Researcher: This site mixes charged, polar and greasy side chains across helices, strands and loops, so a binder must cover the greasy parts without stranding polar groups away from water. The target is a saccharopine dehydrogenase NADP-binding domain-containing protein from Gammaproteobacteria, possibly just one domain of it, and the binder is a nanobody.

Target sequence: MSRRIIFIGAAGEMCRLAIERFAKAKGDWELVLCDIRPELLSNLVENLPQGLATTQHLDLYDKQKLQAVVNGADLVVLGAGPYIRTSAPVIEACLEAKVPYLDF

Starting nanobody: QVQLQESGGGLVQAGGSLRLSCAASGSISRILDMGWYRQAPGKQRELLASIDDSGGTFYADSVKDRFTISRDNAKNTVYLQINSLKPEDTAVYYCNSNFLDRSGRSRGYWGQGTQVTVSS

Predicted starting complex, target first:
Amino acid sequence: MSRRIIFIGAAGEMCRLAIERFAKAKGDWELVLCDIRPELLSNLVENLPQGLATTQHLDLYDKQKLQAVVNGADLVVLGAGPYIRTSAPVIEACLEAKVPYLDF
Amino acid sequence: QVQLQESGGGLVQAGGSLRLSCAASGSISRILDMGWYRQAPGKQRELLASIDDSGGTFYADSVKDRFTISRDNAKNTVYLQINSLKPEDTAVYYCNSNFLDRSGRSRGYWGQGTQVTVSS
């Protein structure tokens, strides 16, 4: 049973390190790499095992799209700073969806 | 429940064109990003183009001037027009979509792939 992990700000250094750890792990993962700059995501996907990850353009201040992306996930990892501004909308979406949340 | 069906691949001479299609069907409430990827033998899968639910597009630098992505929301279908094809474009082309199903869950699917072969 695959676990769906949403990375918001996936091109950031801390998310990149976490993504590499998932790629090496023995789990059955489905990674969704979200960022407002999709060009930064293409390099991440090219360096990952076949079919492990997809990309999603996401402005985390787009509340409806954020909620649609988060719904049904197993974990949301926030790597988009500054966390003082970015954490609240993501935490709100995760609380609504009853999805675990992490940041750095 | 949800299926992605690619079509339009095949054998084409260098300089030629193909139009790839990916139709989504099943219990779908909202389609988010749709994207096209390719994988050549011995290489990693690369993202070529994506289109979001507002019509915003992204293209990889390697294909930016030759490929065009579009979507038809009424048919739940994404297209990739691939022009000026080179032997280096030979690969299996995959579509992917993230969507919100009717139960309110976000899900991702890949198609089975369609082969594009460019002869010199």
């Amino acid at each position: 049973m695959s676990r769906r992990i949403i990375f918001i700000g996936a091109a950031g250094e801390m998310c990149r390190l976490a993504i590499e750890r998932f790629a090496k792990a023995k789990g059955d993962w489905e990674l969704v790499l979200c960022d407002i700059r999709p060009e930064l995501l293409s390099n991440l996907v090219e360096n990952l095992p076949q079919g492990l990850a997809t990309t999603q353009h996401l402005d985390l201040y787009d509340k409806q799209k954020l909620q649609a992306v988060v719904n049904g996930a197993d974990l949301v990892v926030l790597g988009a700073g500054p966390y003082i501004r970015t954490s609240a909308p993501v935490i709100e979406a995760c609380l609504e969806a009853k999805v675990p949340y992490l940041d750095f | 429940q949800v299926q992605l069906q690619e079509s339009g691949g095949g054998l084409v001479q260098a300089g030629g064109s193909l139009r790839l299609s990916c139709a989504a069907s099943g219990s779908i409430s909202r389609i988010l990003d749709m994207g096209w990827y390719r994988q050549a033998p011995g290489k990693q899968r690369e993202l070529l183009a994506s289109i979001d639910d507002s019509g915003g597009t992204f293209y990889a630098d390697s294909v930016k001037d030759r490929f065009t992505i579009s979507r038809d929301n009424a048919k739940n279908t994404v297209y990739l027009q691939i022009n000026s094809l080179k032997p280096e474009d030979t690969a299996v082309y995959y579509c992917n979509s993230n969507f919100l199903d009717r139960s309110g869950r976000s899900r991702g699917y890949w198609g089975q792939g369609t082969q594009v072969t460019v002869s010199s």

Modeller: Every structure and binding effect here is computed, not measured. Residues are numbered sequentially along each chain, not by an antibody scheme.

Researcher: The start is our running best. Would you agree that Asn98→Arg, in its CDR3, makes a better binder?

Modeller: No, it is predicted to bind worse. Neither the start nor the variant has a reliable docked position, so contacts cannot say why.

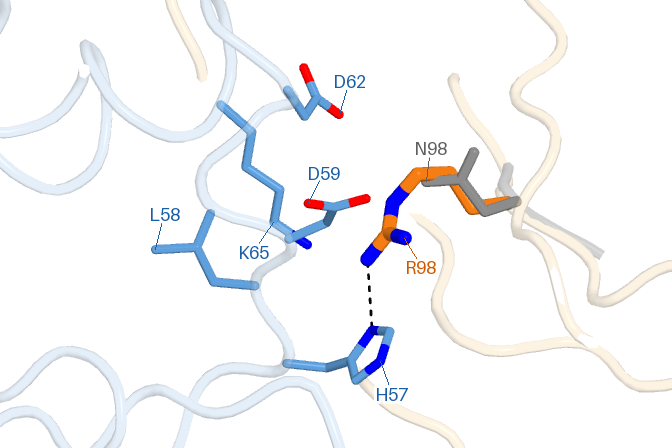
Asn98→Arg near target His57, Asp59 and Lys65, with the old binder laid onto the new pose; the old side chain is gray, the new one orange and target residues blue. Only one of the repeated predictions is pictured each time, with dashes for its possible hydrogen bonds; only those that persist from model to model count as bonds in the text.

Researcher: How do you rate Asn96→Ser, also in CDR3?

Modeller: Most likely harmful, by the prediction. The side chain is shorter and still polar, but placement stays too uncertain to interpret.

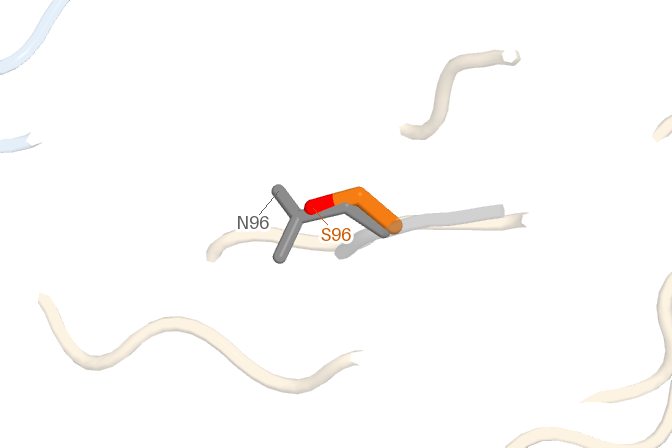
Asn96→Ser, with the old binder laid onto the new pose and no target residue close enough to draw.

Researcher: Does Leu32→Trp, in CDR1, hold the target more firmly?

Modeller: Less firmly, as modelled. Tryptophan offers more surface to bury, yet no definite binding mode emerges.

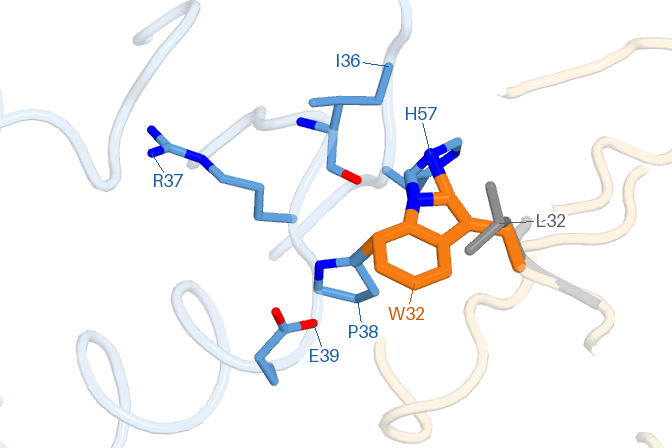
Leu32→Trp near target Ile36, Pro38 and His57, with the old binder laid onto the new pose.

Researcher: Suppose I claim that Asn98→Asp improves binding.

Modeller: The prediction disagrees: it binds worse, again without a trustworthy pose. Neither charge helps at this position, and the start remains the running best.

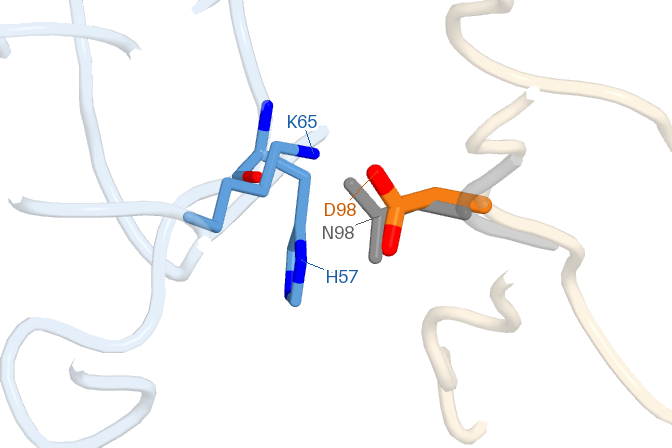
Asn98→Asp near target His57 and Lys65, with the old binder laid onto the new pose.

Researcher: How would you rate Phe58→His/Arg105→Lys/Gly108→Ser, spanning CDR2 and CDR3?

Modeller: Very beneficial in the prediction, and it becomes the running best. A defined interface appears. The binder's His58 rests against target Pro38 and Glu39, its Lys105 lies against target Gly72, and its Ser108 hydrogen-bonds to target Arg4, using a side chain where glycine has none. The mutations arrive together, so none can take the credit alone.

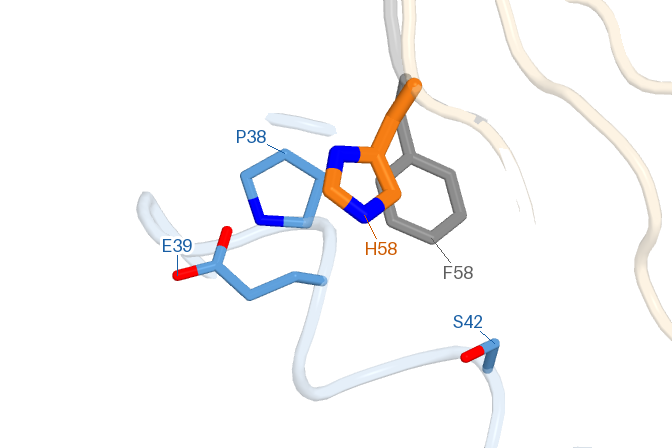
Phe58→His with target Pro38, Glu39 and Ser42.

Researcher: Is the target held more firmly with Gly104→Leu, in CDR3?

Modeller: Far less firmly, the model predicts, and the pose becomes uncertain. In the running best, Gly104 makes a backbone hydrogen bond to target Asn71. The loop may need glycine's small size or flexibility to do so.

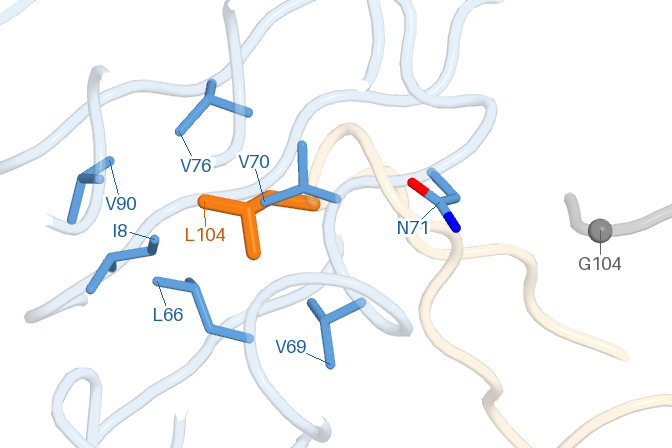
Gly104→Leu laid onto the earlier pose, near target Val69, Val70 and Asn71.

Researcher: Agree or disagree: Arg107→Trp, in the same loop, binds better.

Modeller: Disagree; predicted binding is far worse, with no dependable pose. The binder's Arg107 only grazes target Arg4, so its contacts do not explain the loss.

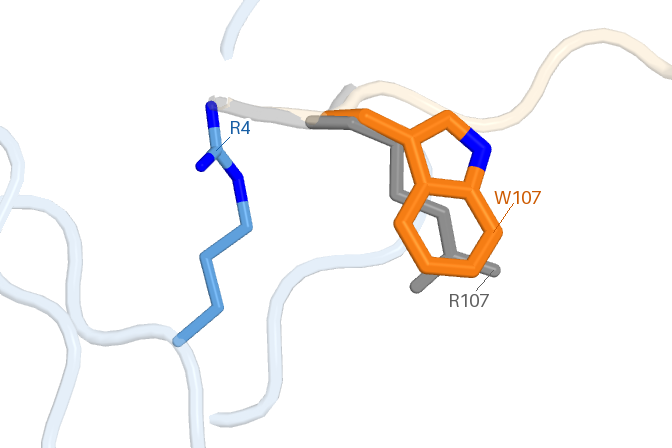
Arg107→Trp with target Arg4.

Researcher: What is your rating of Asn98→Val?

Modeller: Very harmful, as computed, and the docking loses definition. The binder's Asn98 hydrogen-bonds to target Arg4, Thr54 and the backbone of Thr55, all in strands. Valine's side chain cannot do that, and probably leaves those polar groups without a partner.

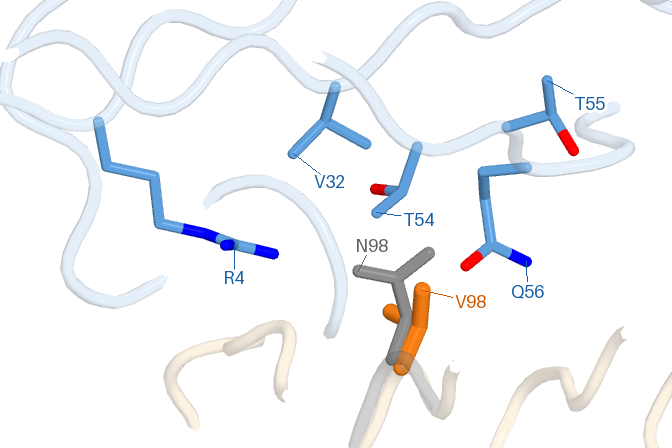
Asn98→Val laid onto the earlier pose, near target Arg4, Thr54 and Thr55.

Researcher: Does Asp33→Ser, in CDR1, give a firmer hold?

Modeller: Yes, a firmer one is predicted, and this is the new running best. Asp33 packs against and hydrogen-bonds to target Gln56, bonds to the His57 backbone and forms a salt bridge with Lys65. Serine keeps only the Gln56 hydrogen bond, but its neighbours gain: binder Asp52 now pairs with Lys65, while binder Leu32 touches target Val69 and bonds to Gln56 through its backbone. A smaller, neutral residue may let them settle more closely.

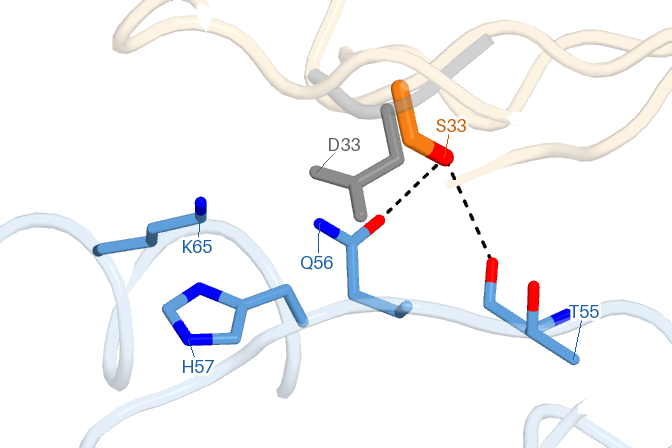
Asp33→Ser with target Thr55, Gln56, His57 and Lys65.

Researcher: My next claim is that Asn98→Asp/Gly104→Ser/Ser106→Gly, all in CDR3, binds better.

Modeller: I disagree; it is modelled as far worse, with no clear placement. In the running best, Asn98 bonds to target Thr54, Gln56 and the Thr55 backbone, and Gly104 to Asn71. Ser106 hydrogen-bonds to target Arg4, touches Val69 and pairs backbone to backbone with Asn71. Losing the amide's donor group, glycine's freedom or serine's hydroxyl could each matter, but this trial cannot separate them.

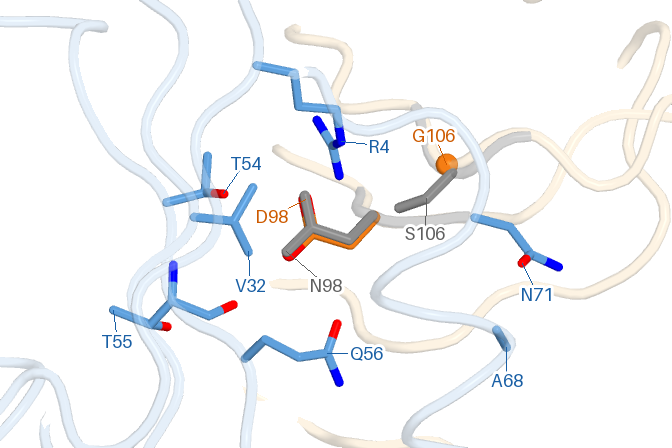
Asn98→Asp and Ser106→Gly laid onto the earlier pose, near target Arg4, Thr54, Gln56 and Asn71.

Researcher: How does Ser106→His rate on its own?

Modeller: Very harmful in the model, which no longer places the binder reliably. Histidine can hydrogen-bond, but its ring is probably too large for the spot serine occupies among target Arg4, Val69 and Asn71.

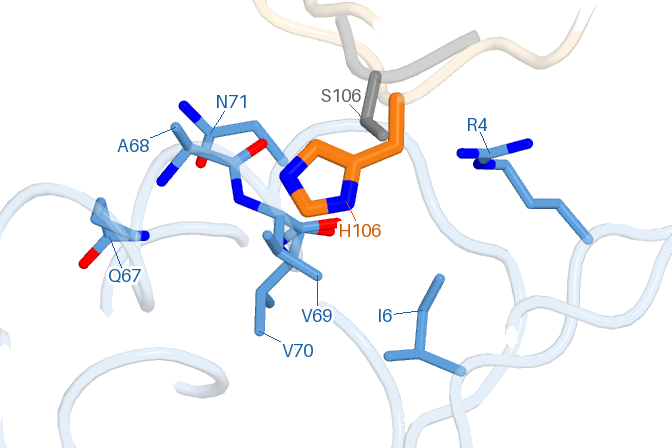
Ser106→His laid onto the earlier pose, near target Arg4, Val69 and Asn71.

Researcher: I wonder whether His58→Tyr, in CDR2, binds more firmly.

Modeller: It does in the prediction, and becomes the running best. His58 lies against target Pro38 and Glu39 and hydrogen-bonds to Ser42. Tyrosine keeps that packing and gives up the Ser42 bond, but reaches target His57, both touching it and hydrogen-bonding to it. Its longer reach plausibly explains the gain. Binder framework residues Gln44 and Glu46 also come against target Glu46.

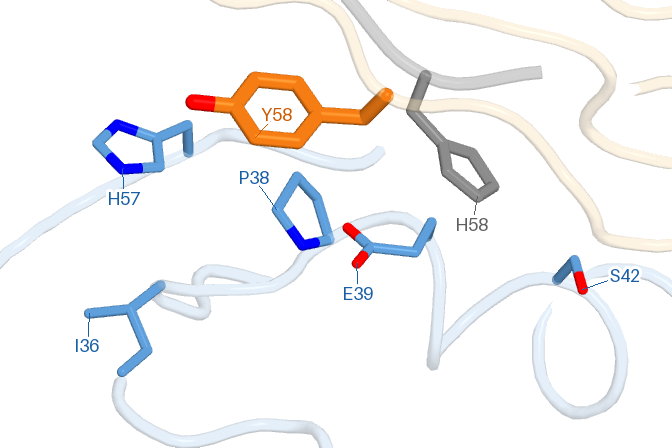
His58→Tyr with target Pro38, Glu39, Ser42 and His57.

Researcher: Would you agree that Ser106→Glu is a better binder?

Modeller: No, it is computed to be far worse, and the pose is unresolved. An acid might seem a natural partner for target Arg4, but serine also sits against Val69 with its backbone bonded to Asn71. As with histidine, I suspect a lack of room.

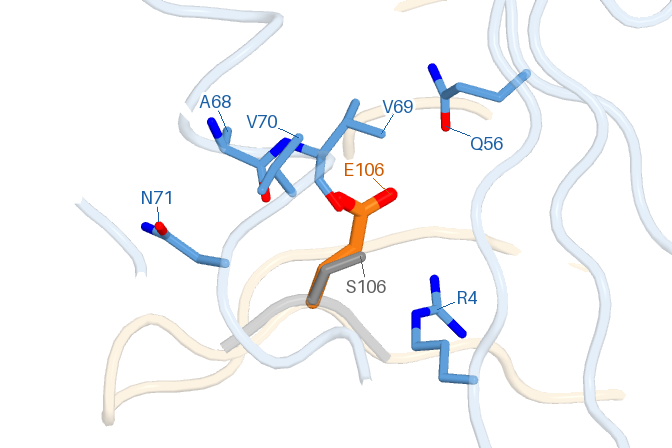
Ser106→Glu laid onto the earlier pose, near target Arg4, Val69 and Asn71.

Researcher: Rate Tyr58→Val as a change to binding.

Modeller: Most likely harmful, as modelled. Valine still touches target Pro38 and Glu39 but loses His57, apparently being too short. Binder Asp52 also stops packing against His57, and the contact between binder Glu46 and target Glu46 goes.

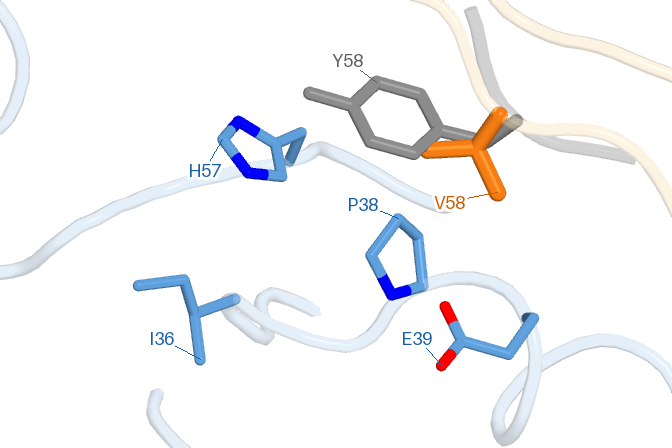
Tyr58→Val with target Pro38, Glu39 and His57.

Researcher: Is the hold firmer with Tyr58→Phe?

Modeller: No, it is predicted to be weaker. The ring lies against target Pro38, Glu39 and Ser42, but no longer engages His57. Binder Asp52 loses its packing on His57 too, and binder Gln44 leaves target Glu46. Only the hydroxyl differs, which suggests that its hydrogen bond helps seat CDR2.

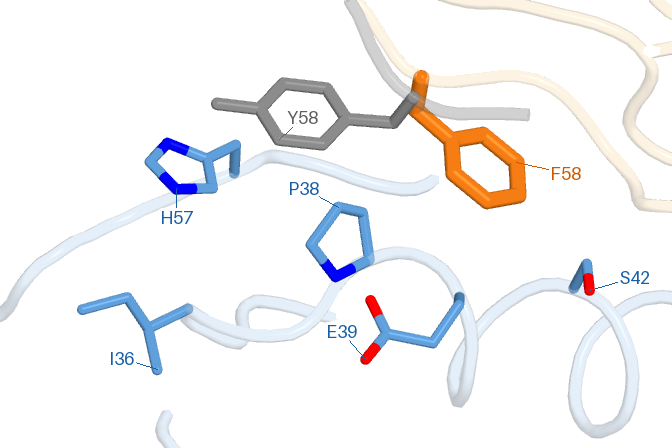
Tyr58→Phe with target Pro38, Glu39, Ser42 and His57.

Researcher: Take the claim that Leu32→Gly/Leu100→Asn/Ser106→Asp, across CDR1 and CDR3, binds better.

Modeller: The prediction is far worse, without a credible pose. In the running best, both leucines cover target Ala68, and Leu32 also covers Val69. Glycine and asparagine would strip that greasy cover, while aspartate puts a charge into Ser106's close quarters. The blame cannot be divided.

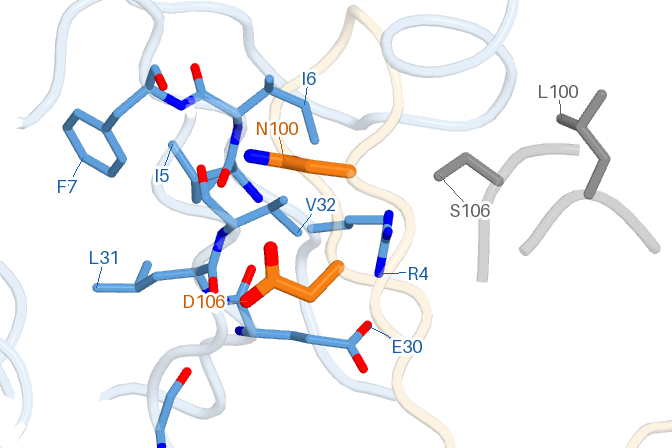
Ser106→Asp and Leu100→Asn laid onto the earlier pose, near target Arg4, Ile6 and Val32.

Researcher: What rating does Leu32→Val/Ser33→Leu/Leu100→Val get?

Modeller: Very harmful, as computed, and the placement is again doubtful. Valines may fall short of target Ala68 and Val69, while leucine may crowd target Thr55 and Gln56, which Ser33 now only brushes. No single cause is isolated.

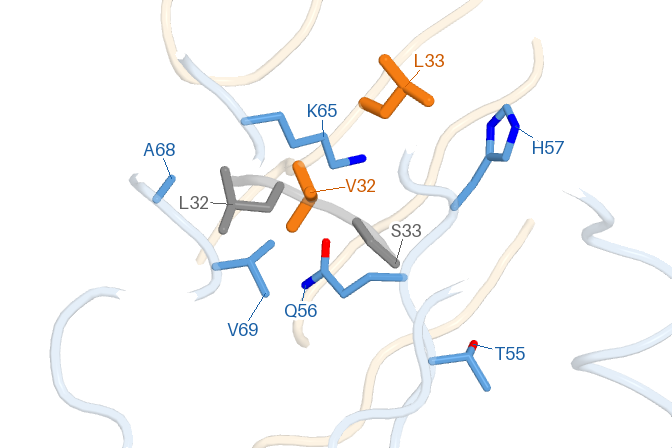
Leu32→Val and Ser33→Leu with target Gln56, Ala68 and Val69.

Researcher: Does Ser33→Arg leave the target more firmly bound?

Modeller: Far less firmly, by prediction, with no settled pose. Serine makes little contact to lose, so arginine's bulk, or its positive charge near target Lys65, is the likelier problem. That fits serine's advantage over the larger aspartate.

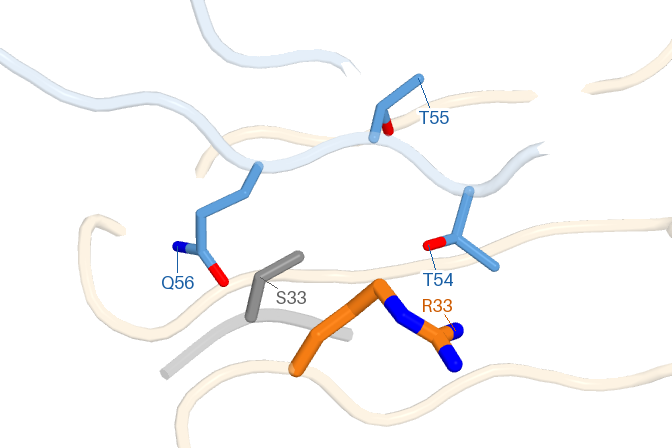
Ser33→Arg with target Thr54, Thr55 and Gln56.

Researcher: Which design comes out best overall?

Modeller: The one carrying Asp33→Ser/Phe58→Tyr/Arg105→Lys/Gly108→Ser. It is predicted to bind far better than the start, with a confidently modelled interface.

Final nanobody: QVQLQESGGGLVQAGGSLRLSCAASGSISRILSMGWYRQAPGKQRELLASIDDSGGTYYADSVKDRFTISRDNAKNTVYLQINSLKPEDTAVYYCNSNFLDRSGKSRSYWGQGTQVTVSS

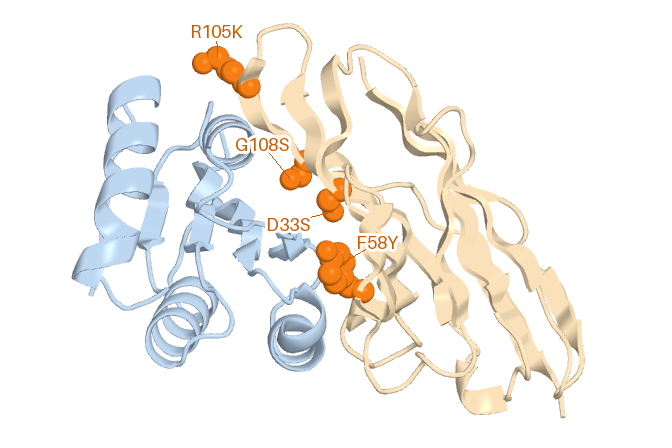
The final complex, with the target pale blue, the binder pale orange and side chains that differ from the start as orange spheres.

Researcher: So what does this target want from a binder?

Modeller: The predictions favor hydrogen-bonding partners along its strands: binder Asn98 for target Thr54 to Gln56, and Ser106 and Ser108 for target Arg4, with Gly104 retained near target Asn71. They favor tyrosine at binder position 58, its ring against target Pro38 and Glu39 and its hydroxyl reaching His57, and a small, neutral residue at binder position 33.

Binder Leu32 and Leu100 cover the greasy patch at target Ala68 and Val69, though that evidence comes from combined mutations. Binder Asp52 and Asp53 meet target His57 and Lys65 respectively, and framework Tyr37, Leu47 and Trp110 add packing, but no trial tests them.

The predictions disfavor larger side chains at binder positions 33, 104 and 106, tryptophan at 107, valine in place of Asn98, and the loss of Tyr58's hydroxyl.